Biochemist: The target is peptide methionine sulfoxide reductase MsrA from Alphaproteobacteria, an enzyme that repairs oxidized methionine.

Its sequence is: MERAIFAGGCFWCTEAYFLRLDGVNSVSPGYIGGNIENPTYEMICTGNTGHVEAIEINFDSKKISYMNLLEVFFDTHDPTQVDGQGNDIGSQYMSVIFYTNEKQKKQAASYIEKIFNSFKDPIVTKIYSEKPFYMAEDYHKNYFNNNMSQPYCKIIIEPKYKKFINKYELLLKK

The starting design, a 65-residue minibinder, is: SEEIKRIRERLSMLLYEIRKYQVLQDQEKEKAEPSEERIQELADEQEKHGDEYVELQARLDELLQ

The predicted pose of the binder on its target:
């Protein structure tokens, strides 16, 4: 098993995509990048902790590659927005990759160089070494699948999720 | 334009409120003695914000064509 850590906006959204990928064994929502230990969701929502909403992925590298994860990550959020993600405004929604080893660092940098010309604005995704990952509160886990009727899931996540499922059909769990 | 800017700002606030109301409902449900009345009040406010979000997003899409 290898670990990958991505921040690409609201972690309810990001979690929903990666849970569906064949070779992904687990996805955990959490907080990372700031200096406050054991932060709460309320603290994160201030935008003042230095933490971003992120997911930690445990994946089988024989079934799905880190490059495949990078492709999904960059295709499912806007890596050019400096102040948040879509209408979610705040530093807690910034685009960030936390690499867990030097190979991931090189692959992330190389992938950005490969794709930067396909974006109208510069890619602003930060690449940092991994830091302490603080698991989010239990009610955030598997959020989309457990809360599909609530307005955020219906309005924001579901349309993006449907596009993702159609596009990445060959990579999905059965 | 000034209208587009106001709509974008309102959409951002609505989305923040929608998340906040959902988290508050989830936290109330975890209490030893959850208040059904408070959960329903939060859900009602959330629904109103969701309805406005959909309407304003459609308006914004129209203006950007």
């Amino acid at each position: 098993m290898e670990r990958a850590i991505f921040a690409g906006g609201c972690f309810w959204c990001t979690e929903a995509y990666f849970l569906r990928l064949d070779g992904v064994n687990s996805v955990s929502p959490g907080y990372i990048g700031g200096n406050i230990e054991n932060p709460t969701y309320e603290m994160i929502c201030t935008g003042n902790t230095g933490h971003v909403e992120a997911i930690e992925i445990n994946f089988d590298s024989k079934k799905i590659s880190y490059m495949n994860l990078l492709e999904v990550f960059f295709d499912t959020h806007d890596p050019t927005q400096v102040d948040g993600q879509g209408n979610d405004i705040g530093s807690q929604y910034m685009s960030v990759i936390f690499y867990t080893n030097e190979k991931q660092k090189k692959q992330a940098a190389s992938y950005i160089e490969k794709i930067f010309n396909s974006f109208k604005d510069p890619i602003v995704t930060k690449i940092y070494s991994e830091k302490p990952f603080y698991m989010a509160e239990d009610y955030h886990k598997n959020y989309f699948n457990n809360n599909m009727s609530q307005p955020y899931c219906k309005i924001i996540i579901e349309p993006k999720y449907k596009k993702f499922i159609n596009k990445y059909e060959l990579l999905l769990k059965k | 334009s000034e209208e587009i800017k106001r709509i974008r700002e309102r959409l951002s606030m609505l989305l923040y409120e929608i998340r906040k109301y959902q988290v508050l409902q989830d936290q109330e449900k975890e209490k030893a003695e959850p208040s059904e009345e408070r959960i329903q009040e939060l859900a009602d406010e959330q629904e109103k914000h969701g309805d406005e979000y959909v309407e304003l997003q459609a308006r914004l899409d129209e203006l950007l064509q």

What is the site like?

Structural biologist: It is rich in aromatics, including the target's W12, Y41, Y93, Y139, Y143 and Y152. Alongside lie nonpolar P151, I155 and I156, and polar N87, D88 and Q150. Every structure and binding effect we discuss is a prediction, and nothing has been measured.

Biochemist: Step 1 is R19H+Q22R, on the binder's first helix. What do the original residues touch, and what happens?

Structural biologist: R19 lies against the target's C10, W12, Y93 and Y152 and hydrogen-bonds to Y93, while Q22 meets W12 and Q150. Computed binding goes down. H19 bonds to target Y41 and D88 but loses C10 and Y93, and R22 trades Q150 for Y143. Histidine may lack the reach, though either change could be responsible.

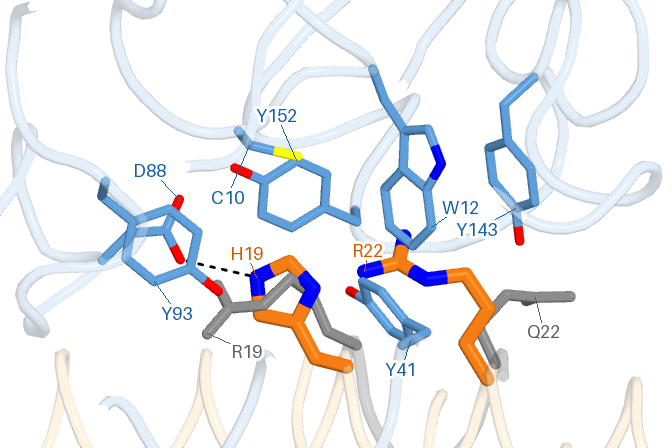
R19H+Q22R, with old side chains in gray, new ones in orange, and target residues including W12, D88 and Y93 in blue. Throughout, dashed lines are the polar contacts of just the one model drawn; the description keeps to bonds found in a majority of the models.

Biochemist: What about step 2, L15I+Y53H?

Structural biologist: L15 touches target N87, D88, Y152 and I156. Y53, on the binder's second helix, hydrogen-bonds to N87 and covers I155 and I156. The pair is expected to hurt. I15 keeps the same partners, while H53 keeps the bond but leaves both isoleucines, so the smaller, more polar ring may cover that greasy patch poorly.

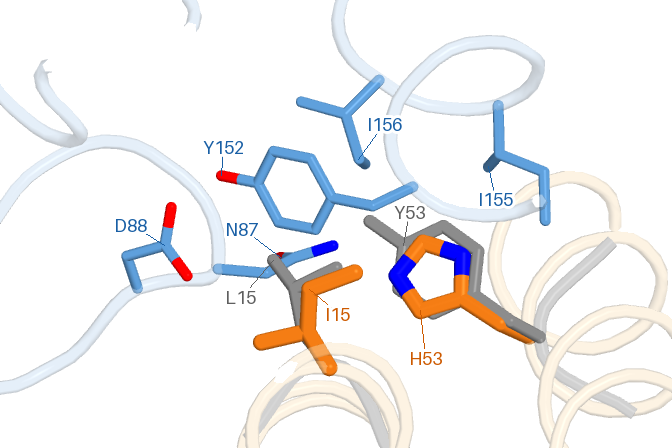
L15I+Y53H beside target N87, D88, Y152, I155 and I156.

Biochemist: Step 3 is L15N+V23L. How does that fare?

Structural biologist: L15 has those same contacts, and V23 rests on target W12, Y41 and Y139. This is expected to be a much weaker binder. N15 hydrogen-bonds to D88 but gives up Y152 and I156, whereas L23 keeps its partners and adds H140. I suspect the lost hydrophobic packing at 15, although extra bulk at 23 could contribute.

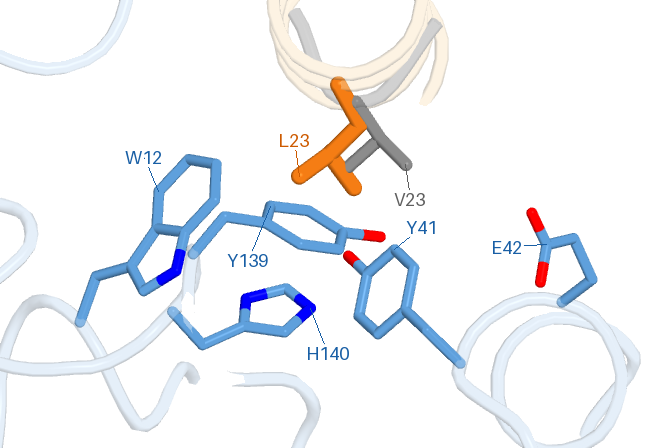
V23L among target W12, Y41, E42, Y139 and H140.

Biochemist: And step 4, I18L+R19V?

Structural biologist: I18 sits against target P151 and Y152, and R19 reaches C10 and Y93. Computed binding goes down. L18 only grazes P151, and V19 touches W12, Y41 and Y152 without reaching Y93. Valine has neither arginine's length nor its polar tip, which plausibly explains part of the loss.

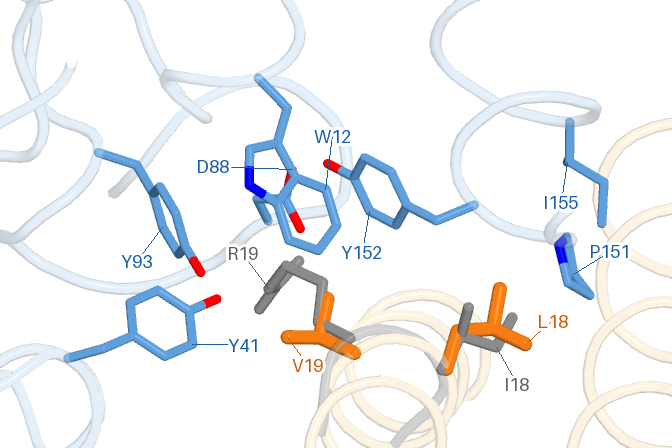
I18L+R19V with target residues including W12, Y93, P151 and Y152.

Biochemist: Step 5 is I18M alone, replacing that isoleucine on target P151 and Y152.

Structural biologist: Predicted binding is about the same, so the starting design remains the incumbent, our best so far. M18 holds P151 but loses Y152, and elsewhere binder Q57 gains a hydrogen bond while D26 and Q27 lose theirs to target tyrosines. Another nonpolar side chain seems acceptable here.

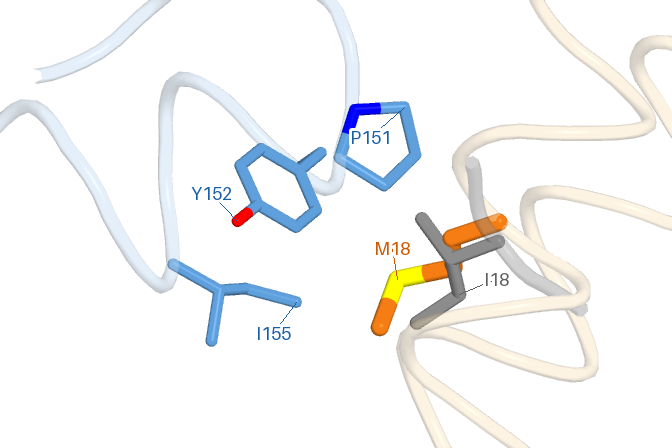
I18M beside target P151, Y152 and I155.

Biochemist: Step 6 is H49Y, on the second helix. What does H49 touch?

Structural biologist: Nothing on the target consistently. The change is expected to help, and this becomes the incumbent. Y49 makes no lasting contact either, but binder R19 now meets target Y41, Q22 hydrogen-bonds to Q150, and D26 settles against Y143. The effect may be indirect, since contacts at 49 don't explain it.

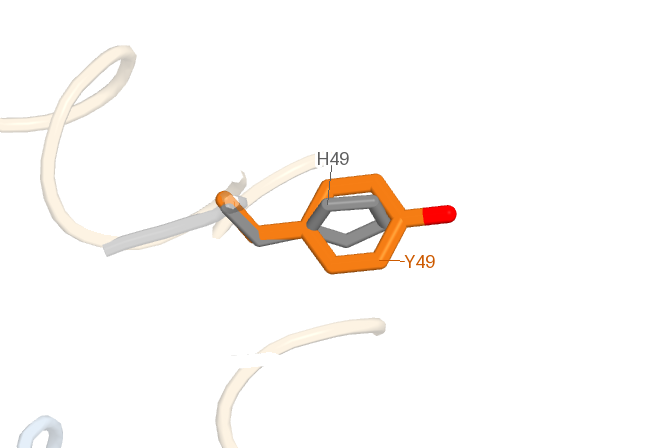
H49Y, with no target residue close enough to be drawn.

Biochemist: With Y49 carried forward, what does R19Y+G50D do in step 7?

Structural biologist: In the incumbent, R19 hydrogen-bonds to target Y41 and Y93 and forms a salt bridge with the target's E53. G50 just brushes target I155. Computed binding goes down sharply, and no reliable bound arrangement emerges, so there are no new contacts to read. Losing the positive charge or putting a carboxylate beside an isoleucine could each be costly.

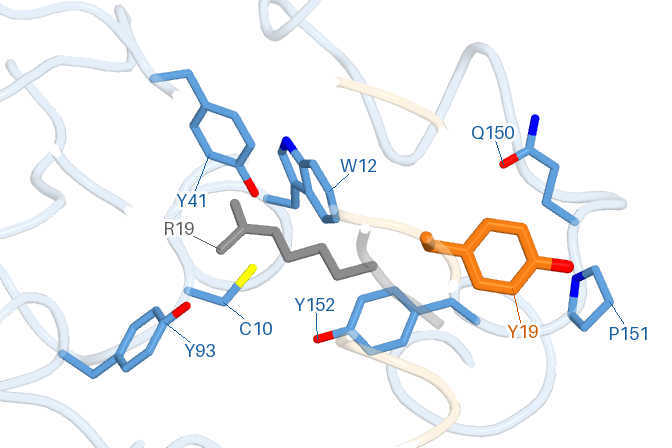
R19Y with target residues including W12, Y41, Y93 and Y152.

Biochemist: Step 8 is R19M+Q22I. What follows?

Structural biologist: R19 has that polar network, and Q22 hydrogen-bonds to target Y143 and Q150. These changes are expected to hurt badly. M19 still touches W12 and Y152, and I22 touches W12 and Y143, but neither replaces the bonds. Nonpolar contact alone seems insufficient among these rings, whose tyrosine hydroxyls invite polar partners.

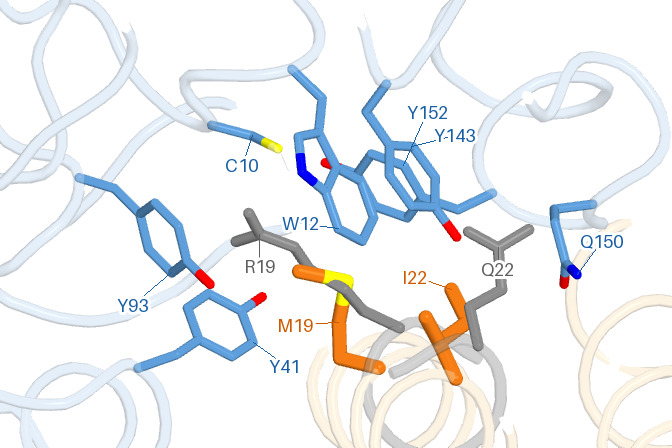
R19M+Q22I with target residues including W12, Y93, Y143 and Q150.

Biochemist: How about Q25D+E45K in step 9?

Structural biologist: Neither original residue, one on each helix, has a persistent target contact. The result is expected to be a stronger binder, and both changes join the incumbent. D25 hydrogen-bonds to target Q150, and binder Q22 gains a bond to the backbone of Y152. Aspartate is a good acceptor for a glutamine amide, which may explain the gain. K45 has no regular partner on the target, but its contribution can't be separated.

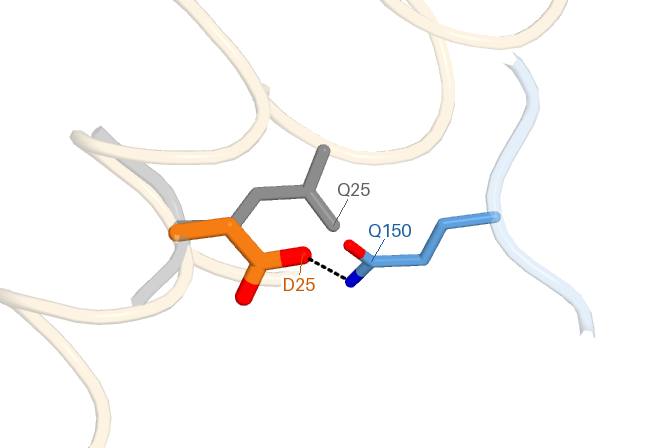
Q25D beside target Q150.

Biochemist: Step 10 brings Q22N+V54K.

Structural biologist: Q22 now bonds to target Y143, Q150 and the Y152 backbone, and V54 leans on I155. Computed binding goes down a long way. N22 still touches Y143 and Q150 but makes none of those bonds, and binder S12 loses its bond to the target's N87 backbone. The shorter amide probably can't reach. K54 keeps touching I155, though a charge there may also carry a cost.

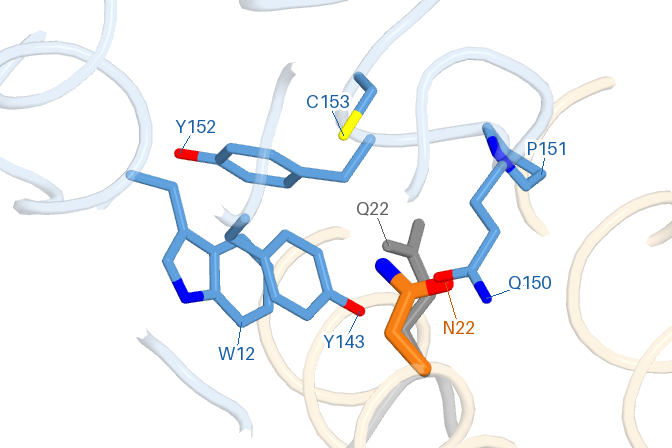
Q22N with target residues including W12, Y143, Q150 and Y152.

Biochemist: What happens with D26T+Q27L, step 11?

Structural biologist: D26 lies against target Y139 and Y143, bonding to the latter, and Q27 bonds to E42 and Y139. Predicted binding hardly moves, and the incumbent stays. T26 preserves the Y143 bond, while L27 touches Y139 without hydrogen bonding. Q27's bonds may be worth little, perhaps because water serves equally well.

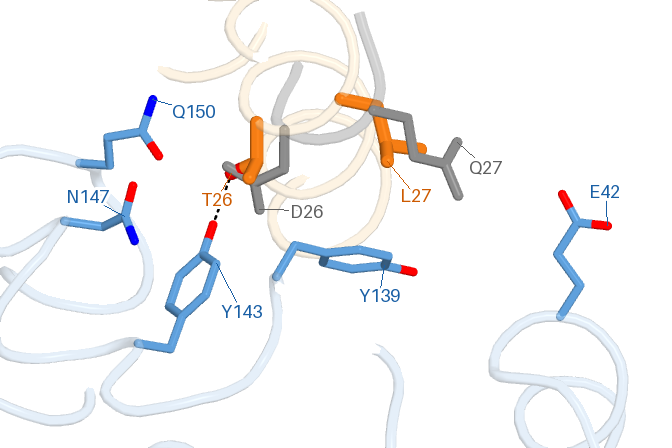
D26T+Q27L with target residues including E42, Y139 and Y143.

Biochemist: Step 12 is R19V+Q22F, replacing the arginine bonded to target Y41 and Y93 and the glutamine bonded to Y143, Q150 and Y152.

Structural biologist: That is expected to be a far weaker binder. V19 touches W12, Y41 and Y152, and F22 spreads over W12, Y139, Y143 and N147. Both polar networks disappear, as does binder D26's bond to Y143. As in step 8, packing apparently can't make up for them.

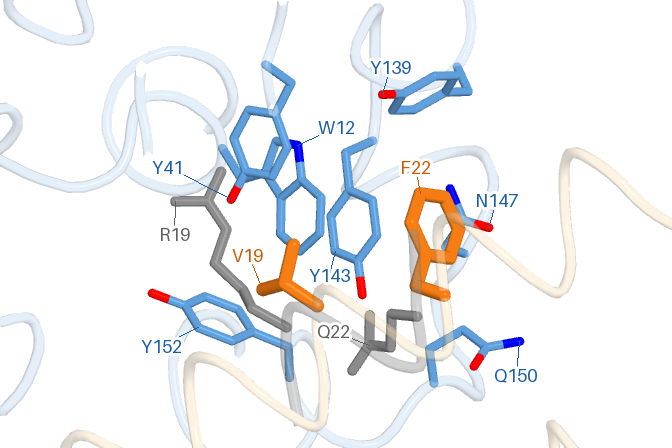
R19V+Q22F with target residues including W12, Y41, Y139 and Y143.

Biochemist: And I18K+E47R in step 13?

Structural biologist: I18 rests on target P151 and Y152, and E47 skims P151. The pair is expected to hurt severely. The binder can't be placed with confidence, so any reason is tentative, but two positive side chains near the same nonpolar proline may suit neither that surface nor each other.

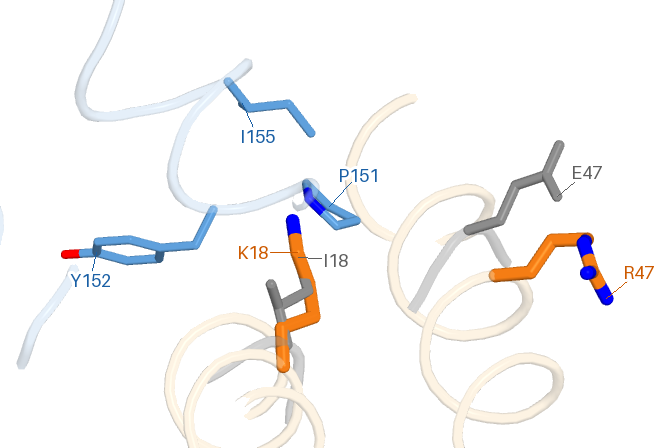
I18K+E47R with target P151, Y152 and I155.

Biochemist: Step 14 is V23W by itself. What does it do?

Structural biologist: V23 nestles against target W12, Y41 and Y139. With tryptophan, computed binding goes down. W23 touches Y139 and bonds to it through its own backbone, but loses W12 and Y41. Binder I18, R19 and Q22 also have their contacts rearranged. The large ring probably can't fit where valine sits.

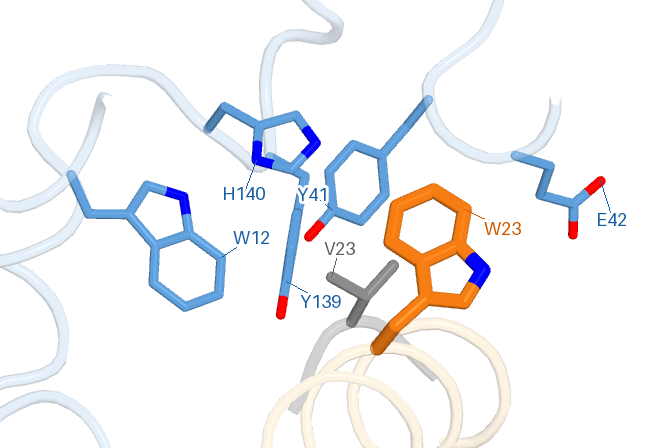
V23W among target W12, Y41, E42, Y139 and H140.

Biochemist: What of step 15, L24Q+Q46L?

Structural biologist: L24 has no sustained target contact, and Q46, on the second helix, lies on target P151. Computed binding goes up, making this the incumbent. L46 stays on P151, and Q24 remains outside the interface. Binder R19 gains a salt bridge to target D88 and packing against Y93, while losing C10 and its Y41 bond, and I18 leaves P151. Leucine may match proline's nonpolar ring better, and glutamine may suit an exposed position, but neither is tried alone.

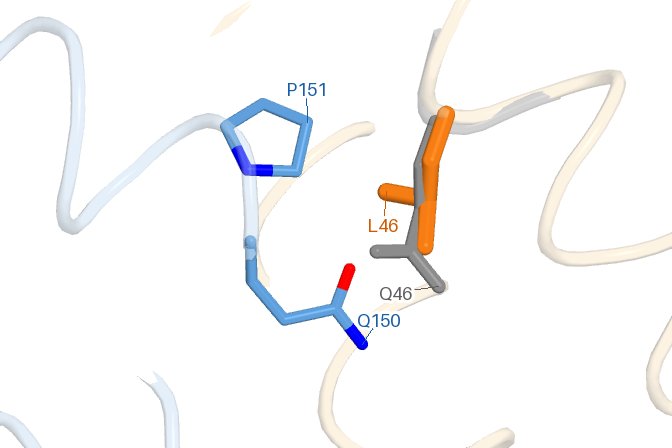
Q46L beside target Q150 and P151.

Biochemist: Step 16 is Y16M. Where does that sit?

Structural biologist: On the first helix, where Y16 makes only glancing contact with the target's C45. Expected binding is essentially unchanged, and the change isn't kept. M16 finds no steady partner, which suggests the ring adds little to the interface.

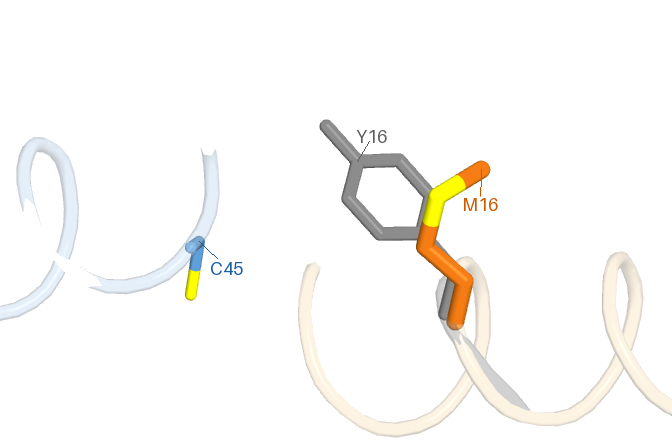
Y16M near target C45.

Biochemist: And step 17, D26A+V54I?

Structural biologist: D26 touches target Y139 and bonds to Y143, and V54 touches I155. Computed binding stays roughly level, so the incumbent stands. A26 retains only Y139, and I54 stays on I155. The bond from position 26 looks dispensable, unless the larger isoleucine offsets its loss.

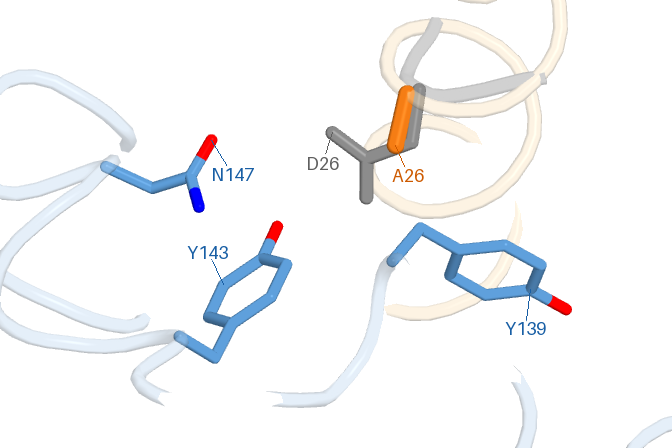
D26A beside target Y139, Y143 and N147.

Biochemist: Which design is best overall?

Structural biologist: The one from step 15, carrying L24Q+Q25D+E45K+Q46L+H49Y. It is expected to be a much stronger binder than the start, and its interface is predicted with confidence.

Its sequence is: SEEIKRIRERLSMLLYEIRKYQVQDDQEKEKAEPSEERIQELADKLEKYGDEYVELQARLDELLQ

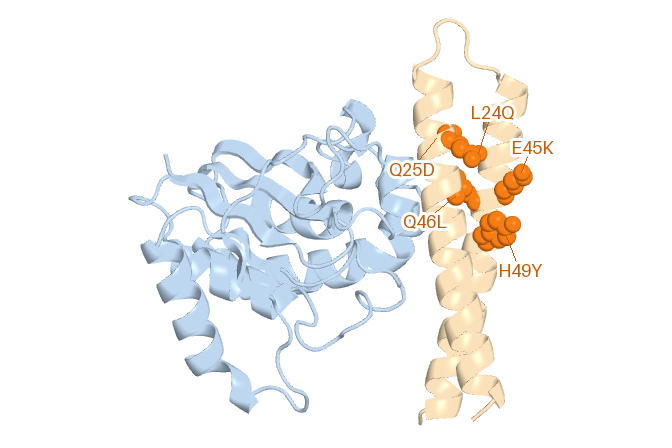
The whole final complex, with the target in pale blue, the binder in pale orange, and side chains that differ from the start as orange spheres.

Biochemist: So what does this target want from a binder?

Structural biologist: The predictions favor long polar side chains among its aromatics. Binder R19 reaches target D88 and Y93, and binder Q22 bonds to Y143 and the Y152 backbone. Every design replacing either is expected to be weaker, though each carries a second change.

Around them, the predictions favor nonpolar packing: binder L15 on target Y152 and I156, I18 on Y152, a compact V23 against W12 and Y41, and Y53 and V54 over I155. The computed gains come with changes outside that center, including aspartate at 25 facing Q150 and leucine at 46 on P151, each as half of a pair, and tyrosine at 49 on its own. Binder positions 16, 26 and 27 appear tolerant.

The predictions argue against tryptophan at 23. Less certainly, because the changes come in pairs, they also argue against shorter or nonpolar residues at 19 and 22, more polar ones at 15 and 53, and new charges facing the target's P151 and I155.